# Designing a minibinder against arsenate reductase

The target is arsenate reductase: MITIYHNPRCSKSRETLALIETLNTTGAPVNVVEYLKTPPTVEELETLHHQLGRPMRDMLRDGEEPYKTLDLGRAELTDAEAYAAIAAHPILLQRPIVVYRGKAAIGRPPEAVRALFE

The starting binder is: SEEARLDEEYDEIEREFMRLEAENKGNPEVMELFRRFDEKENPLILPWARNEPFDPEAYLELLRKKLAVQKEFLPQIRAAVRRGQ

Predicted complex (target, then binder):
């Protein structure tokens, strides 16, 4: 199953969804998660972070209001605090994120997700 | 880099678009402008669905074109929001 954490208003998210549908030559089910409507839990974010294998800050959007009001730019921010912040304020989640075969990639640029299918 | 700057500028306008759309769901003029924006932007996205080799210069030009479409619609949307207040 391919999972995409999707925001329909985000052009990179739409570009990435279109790309994975062409890369999906085997016809695996595509699970589109609109994370602003169905926020990920702390547990789901922890799993996603491990599947991504990148620094926690790559999952955070530093231009969003909650990033400033919760002082998420501080050096001592823990992963647990970041997961809790995103779960409470899903607008903070970097998007799109695609999960396939136990690995994840951020579609910025959208082409970055191609590696999940190789 | 130029890509990073264009991405940040696009993201900033996209954030405003999301806020204005959410706040103005009951305003037909505003919602029509967002529909027209989508109709103009969506054809720029379709080339990525063709599974062609990645070209960084083509991607940078796509960012410029998407930003230009945002900048075309932003003042029209803002004006429609003000008319509905």
């Amino acid at each position: 199953m391919i999972t995409i954490y999707h925001n329909p208003r985000c052009s990179k998210s739409r570009e990435t969804l279109a790309l994975i549908e062409t890369l999906n030559t085997t016809g695996a089910p595509v699970n589109v998660v609109e994370y602003l409507k169905t926020p990920p839990t702390v547990e789901e974010l922890e799993t996603l972070h491990h599947q991504l294998g990148r620094p926690m800050r790559d999952m955070l959007r530093d231009g969003e209001e909650p990033y400033k009001t919760l002082d998420l730019g501080r050096a001592e921010l823990t992963d647990a605090e970041a997961y809790a912040a995103i779960a409470a304020h899903p607008i903070l989640l970097q998007r799109p994120i695609v999960v396939y075969r136990g690995k994840a990639a951020i579609g910025r640029p959208p082409e970055a997700v191609r590696a999940l299918f190789e | 880099s130029e890509e990073a700057r264009l991405d940040e500028e696009y993201d900033e306008i996209e954030r405003e678009f999301m806020r204005l759309e959410a706040e103005n769901k009951g305003n037909p003029e505003v919602m029509e402008l967002f529909r027209r924006f989508d109709e103009k932007e969506n054809p720029l996205i379709l080339p990525w669905a063709r599974n062609e080799p990645f070209d960084p210069e083509a991607y940078l030009e796509l960012l410029r074109k998407k930003l230009a479409v945002q900048k075309e619609f932003l003042p029209q949307i803002r004006a429609a929001v003000r008319r509905g207040q």

Every structure here is predicted, and every outcome is computed from those models rather than measured.

## Helices 1 and 3 around target S11

What happens with E14P in binder helix 1? The predicted effect is strongly negative. E14 rests against target C10, hydrogen-bonds to the S11 backbone and forms a salt bridge with R95, whereas the proline variant cannot be placed reliably on the target. Losing the carboxylate and distorting the helix may both contribute.

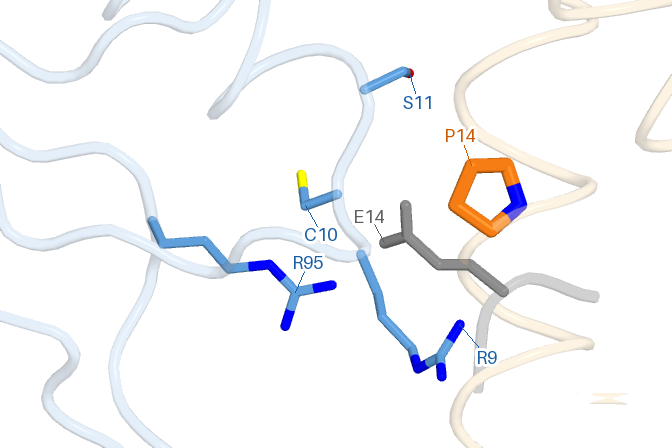
E14P beside target R9, C10, S11 and R95, with the old side chain gray, the new one orange and target residues blue. Here and below, any dashes link polar atoms that lie close in one sampled model; a bond that most other predictions lack is treated as absent in the text.

How does L62V/K66L in helix 3 fare? Its predicted effect is negative. Binder K66 hydrogen-bonds to target S11 and pairs with E15, while leucine only grazes them. V62 also loses a marginal contact with E15. The missing polar bonds probably outweigh any relief of repulsion between K66 and target K12, though the two changes are not separated.

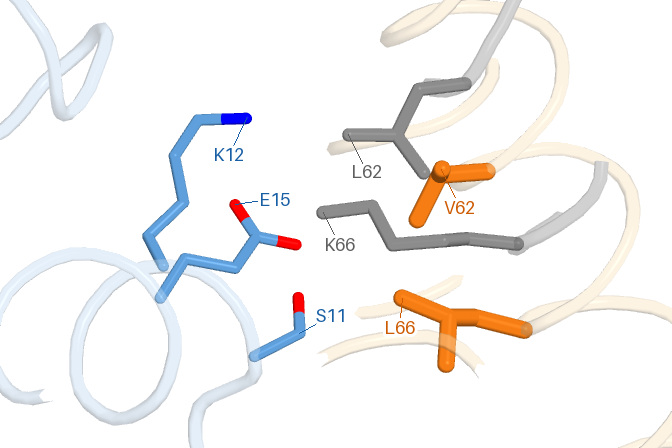
L62V/K66L with target S11, K12 and E15.

What about L62K alone? The predicted effect is neutral. Lysine turns a faint contact with target E15 into a salt bridge, while binder A49 leaves target A18. An extra charge pair brings no clear gain, and the starting design remains the running best.

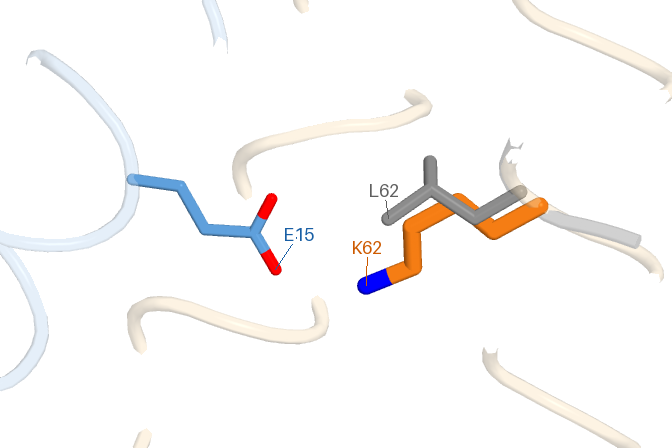
L62K with target E15.

## Helix 2 and the following loop

What does W48D do? In the prediction, the effect is negative. Binder W48 only brushes target E15, and aspartate makes no lasting contact. Nearby, binder I45 loses target S11 and R14, and A49 loses target A18, suggesting that the large ring supports its neighbours' packing.

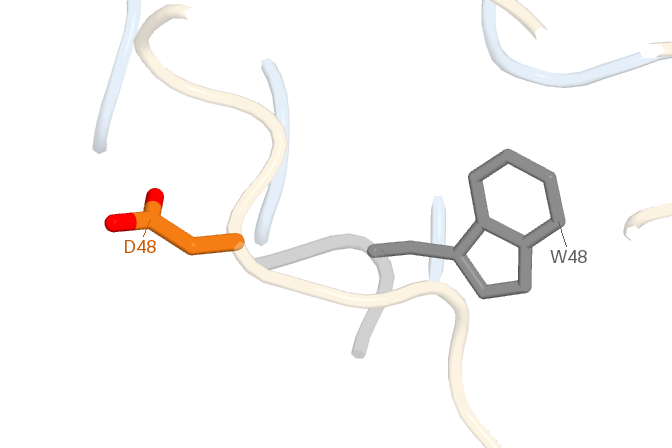
W48D, with the old binder laid onto the new pose.

How does the design respond to I45N/F54N? The predicted effect is strongly negative. Binder I45 lies against target S11, R14 and E15, and loop residue F54 against target E111. With both replaced by asparagine, no dependable pose emerges. Lost hydrophobic surface is a likely cause, but neither change can be blamed alone.

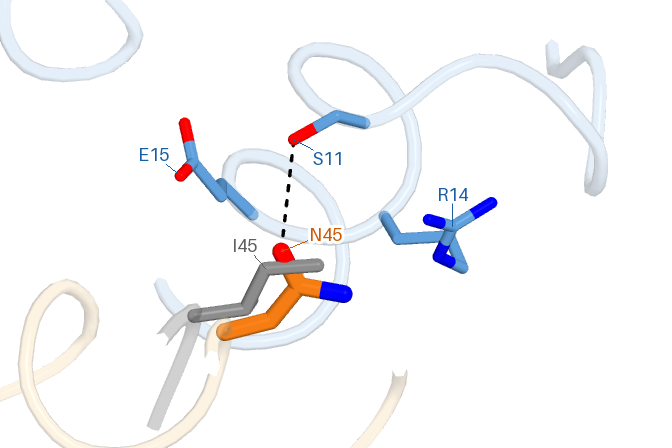
I45N with target S11, R14 and E15.

## Helix 1 and the patch around target P110

What follows from D11P in helix 1? The predicted effect is neutral, and the change is not kept. Binder D11's salt bridge to target R108 disappears, as does E14's to R95. New packing of binder M18 on target C10 and of W48 on P110 may compensate. The cost of a helical proline evidently depends on its position.

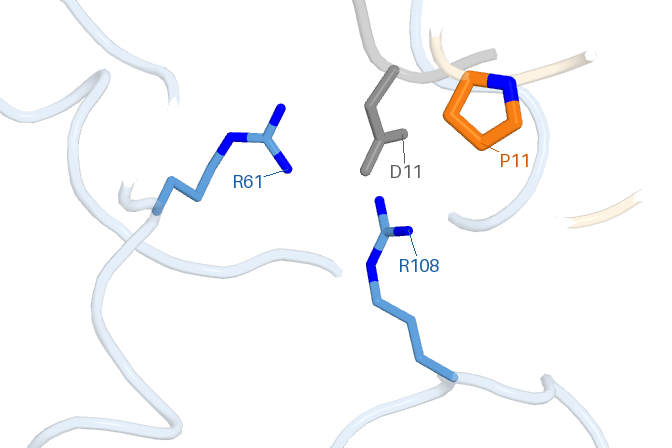
D11P with target R61 and R108.

Where does F54Y/L63P lead? To a negative predicted effect. Tyrosine loses the loop's contact with target E111, and proline removes L63's slight touch on target K12. Binder Y59 also leaves target P109 and P110. Proline may disturb helix 3, but the tyrosine could contribute too.

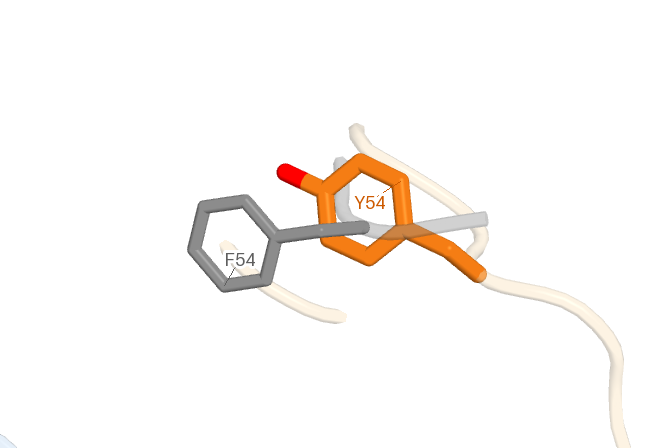
F54Y, with the old binder laid onto the new pose.

What comes of A4E/M18E in helix 1? The predicted effect is strongly positive, and this becomes the running best. Position 4 has no stable target contact before or after. Position 18 trades packing on target R9 for a salt bridge with R95, despite lying near the target's acidic E64. Binder D11 also gains a salt bridge to target K12, F54 packs against R114, and Y59 hydrogen-bonds to E15. Better charge matching at R95 is a plausible explanation, although M18E is not tested alone.

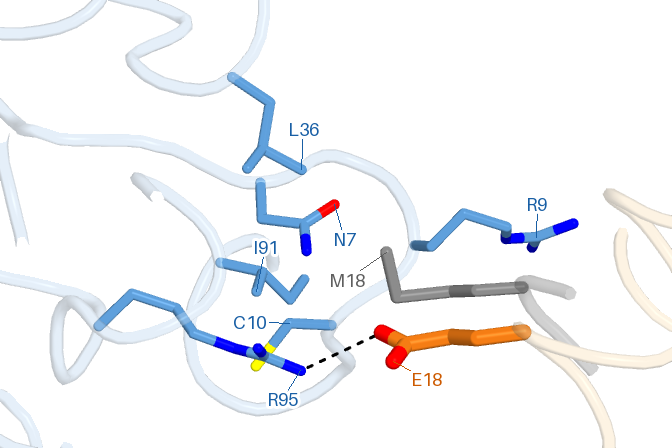
M18E with nearby target residues, including R9, C10 and R95.

How does W48Y/A49H in helix 2 compare? Its predicted effect is neutral, so the pair is left behind. In the running best, binder W48 nestles against target E15, L19 and P110. Tyrosine gives up these contacts, but H49 takes them over and hydrogen-bonds to E15, while retaining alanine's contacts with target A18 and T22. One ring appears to stand in for the other.

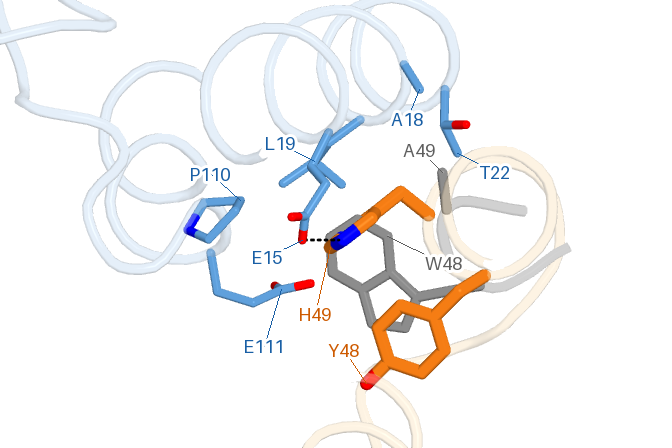
W48Y/A49H with target E15, A18, L19, T22, P110 and E111.

## The framework and the contacts near target R14

What is the result of R82A in helix 3? The predicted effect is positive, and the change joins A4E/M18E in the running best. Neither arginine nor alanine makes a steady contact with the target here, so the contacts do not explain the gain.

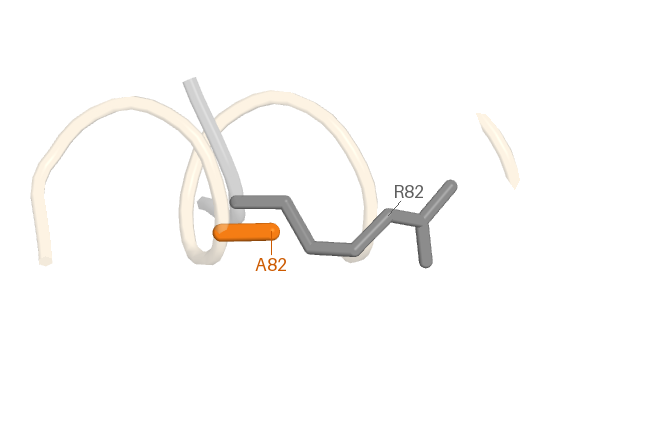
R82A on the binder.

What happens with K25E/P43G? The predicted effect is large and negative. Neither loop position 25 nor helix 2 position 43 holds the target before or after. Yet binder D11 loses its bridge to target K12, and I45 and A49 lose their packing on target E15 and A18, which suggests an indirect shift in shape.

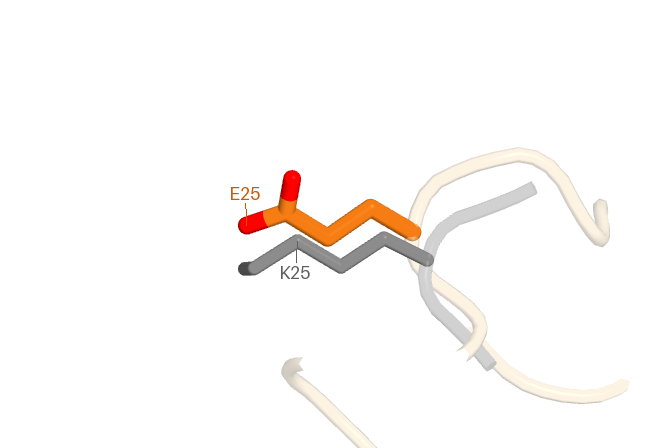
K25E on the binder.

And P43G by itself? The predicted effect is again strongly negative, so this change suffices without K25E. Position 43 still has no steady target partner, but binder W48 and A49 come away from target E15 and A18. Flexible glycine may fail to preserve a helix geometry that proline sets.

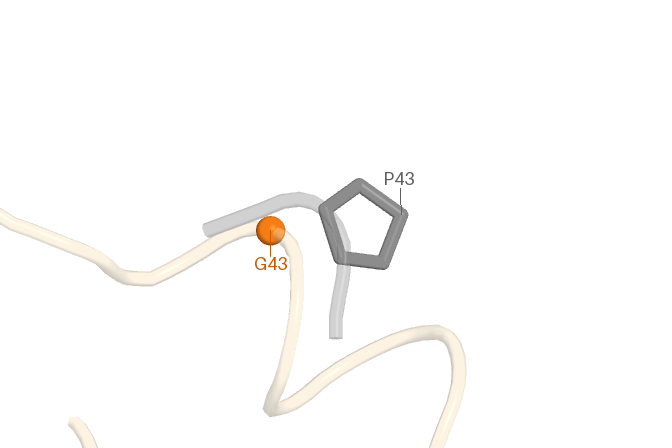
P43G on the binder.

How does E41R in helix 2 turn out? Strongly negative in its predicted effect. Binder E41 forms a salt bridge with target R14. Arginine gains a hydrogen bond to the target's R9 backbone but puts positive charge beside both R9 and R14. Replacing attraction with repulsion probably costs more than that bond returns.

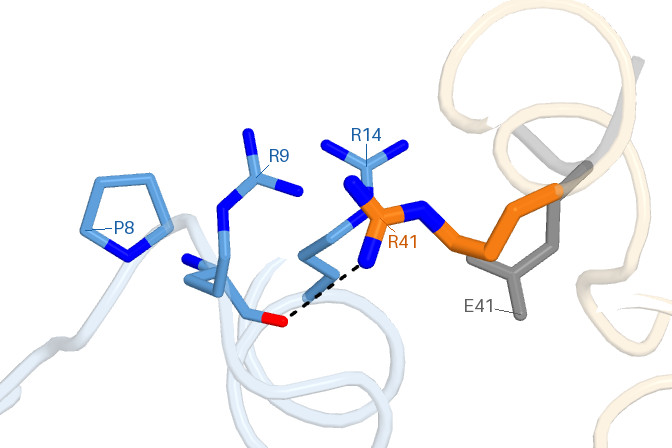
E41R with target P8, R9 and R14.

What does A22E/P43G give? A strongly negative predicted effect. Neither helix 1 position 22 nor position 43 engages the target in either design, but binder I45 and W48 lose target E15. Since P43G alone fares similarly, this step says little about A22E.

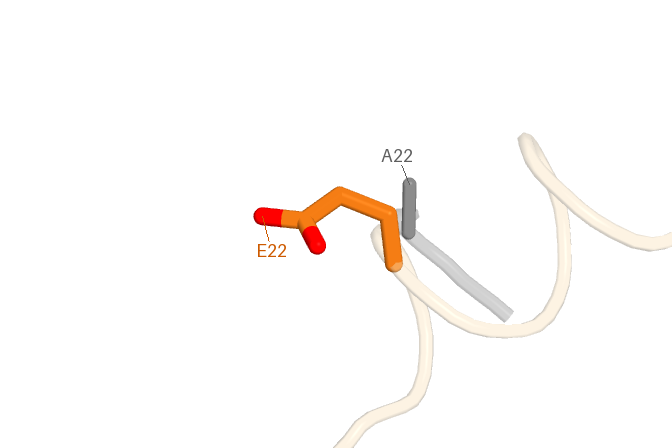
A22E on the binder.

What about K40R/L46R in helix 2? The predicted effect is negative. Old and new residues alike lack persistent target contacts. Further along, binder W48 loses target E15, A49 its backbone hydrogen bond to T22, and P53 its packing on L19. The end of the helix may sit differently, for reasons the contacts leave unclear.

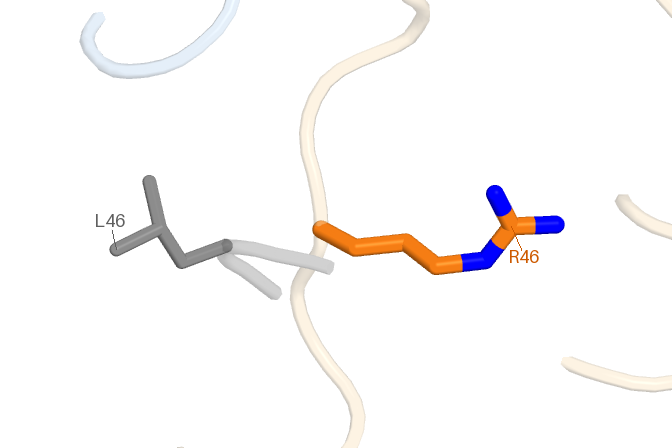
L46R on the binder.

## Along helices 1 and 2

How does Y10F in helix 1 fare? The predicted effect is strongly negative. Binder Y10 sits against target S11, which phenylalanine scarcely reaches. Binder D11 also swaps target K12 for R61 and R95, while E18 loses its R95 bridge. The hydroxyl may help position helix 1, even though Y10 makes no hydrogen bond to the target in the running best.

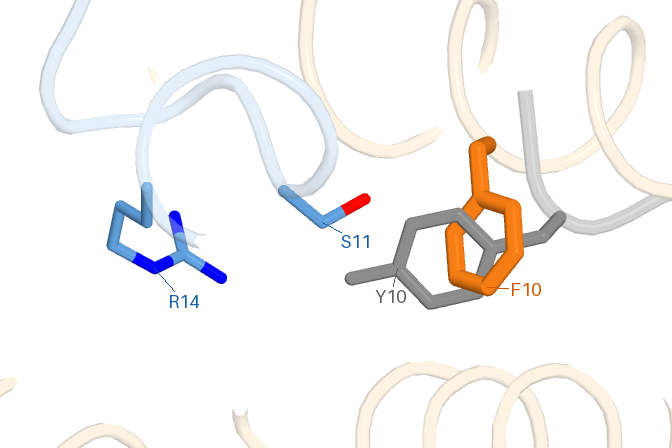
Y10F with target S11 and R14.

What does the combination A22E/L46R do? Its predicted effect is strongly negative. Neither site has a lasting target contact before or after, yet binder N42 and A49 lose hydrogen bonds to target R14 and T22, and P53 leaves L19. The T22 and L19 losses recur in both L46R variants, which points toward that change without isolating it.

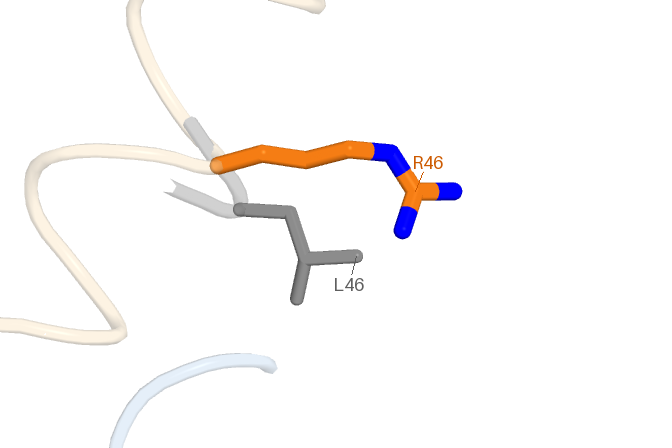
L46R in the A22E/L46R variant.

## The whole interface

The best design carries A4E/M18E/R82A, with a strongly positive predicted effect relative to the start: SEEERLDEEYDEIEREFERLEAENKGNPEVMELFRRFDEKENPLILPWARNEPFDPEAYLELLRKKLAVQKEFLPQIRAAVARGQ

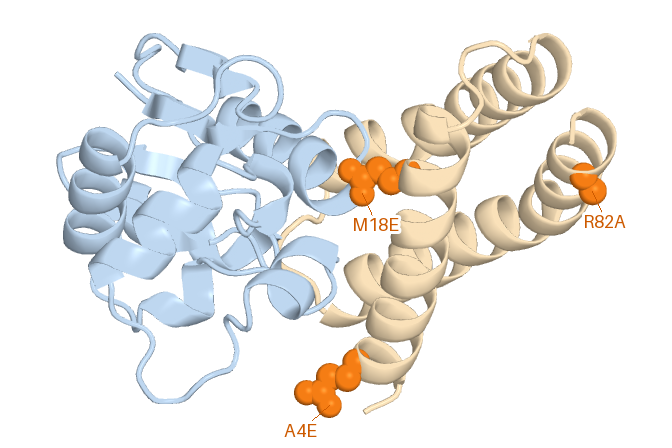
The final complex, with the target pale blue, the binder pale orange and side chains that differ from the start as orange spheres.

The predictions favor an acidic binder face against the target's basic residues. Binder D7 and D11 meet target K12, with D11 also reaching R108. E14 and E18 meet R95, E21 and D38 meet R9, and E41 meets R14. These pairs are not equally sensitive: position 11 tolerates proline in the starting design, whereas position 14 does not. Near target S11 and E15, the models favor tyrosine at binder position 10 and appear to favor lysine at 66.

They also favor hydrophobic packing from binder I45, W48, A49, P53, F54 and Y59 across target E15, A18, L19, L23 and P110. A ring near L19 and P110 seems useful, whether it comes from binder position 48 or 49.

The changes to avoid are proline at binder position 14, phenylalanine at 10, arginine at 41, glycine at 43 and aspartate at 48. Asparagines at 45 and 54, proline at 63 and arginine at 46 are also suspect, though tested only in pairs. Even residues with no steady target contact can shift predicted binding in either direction.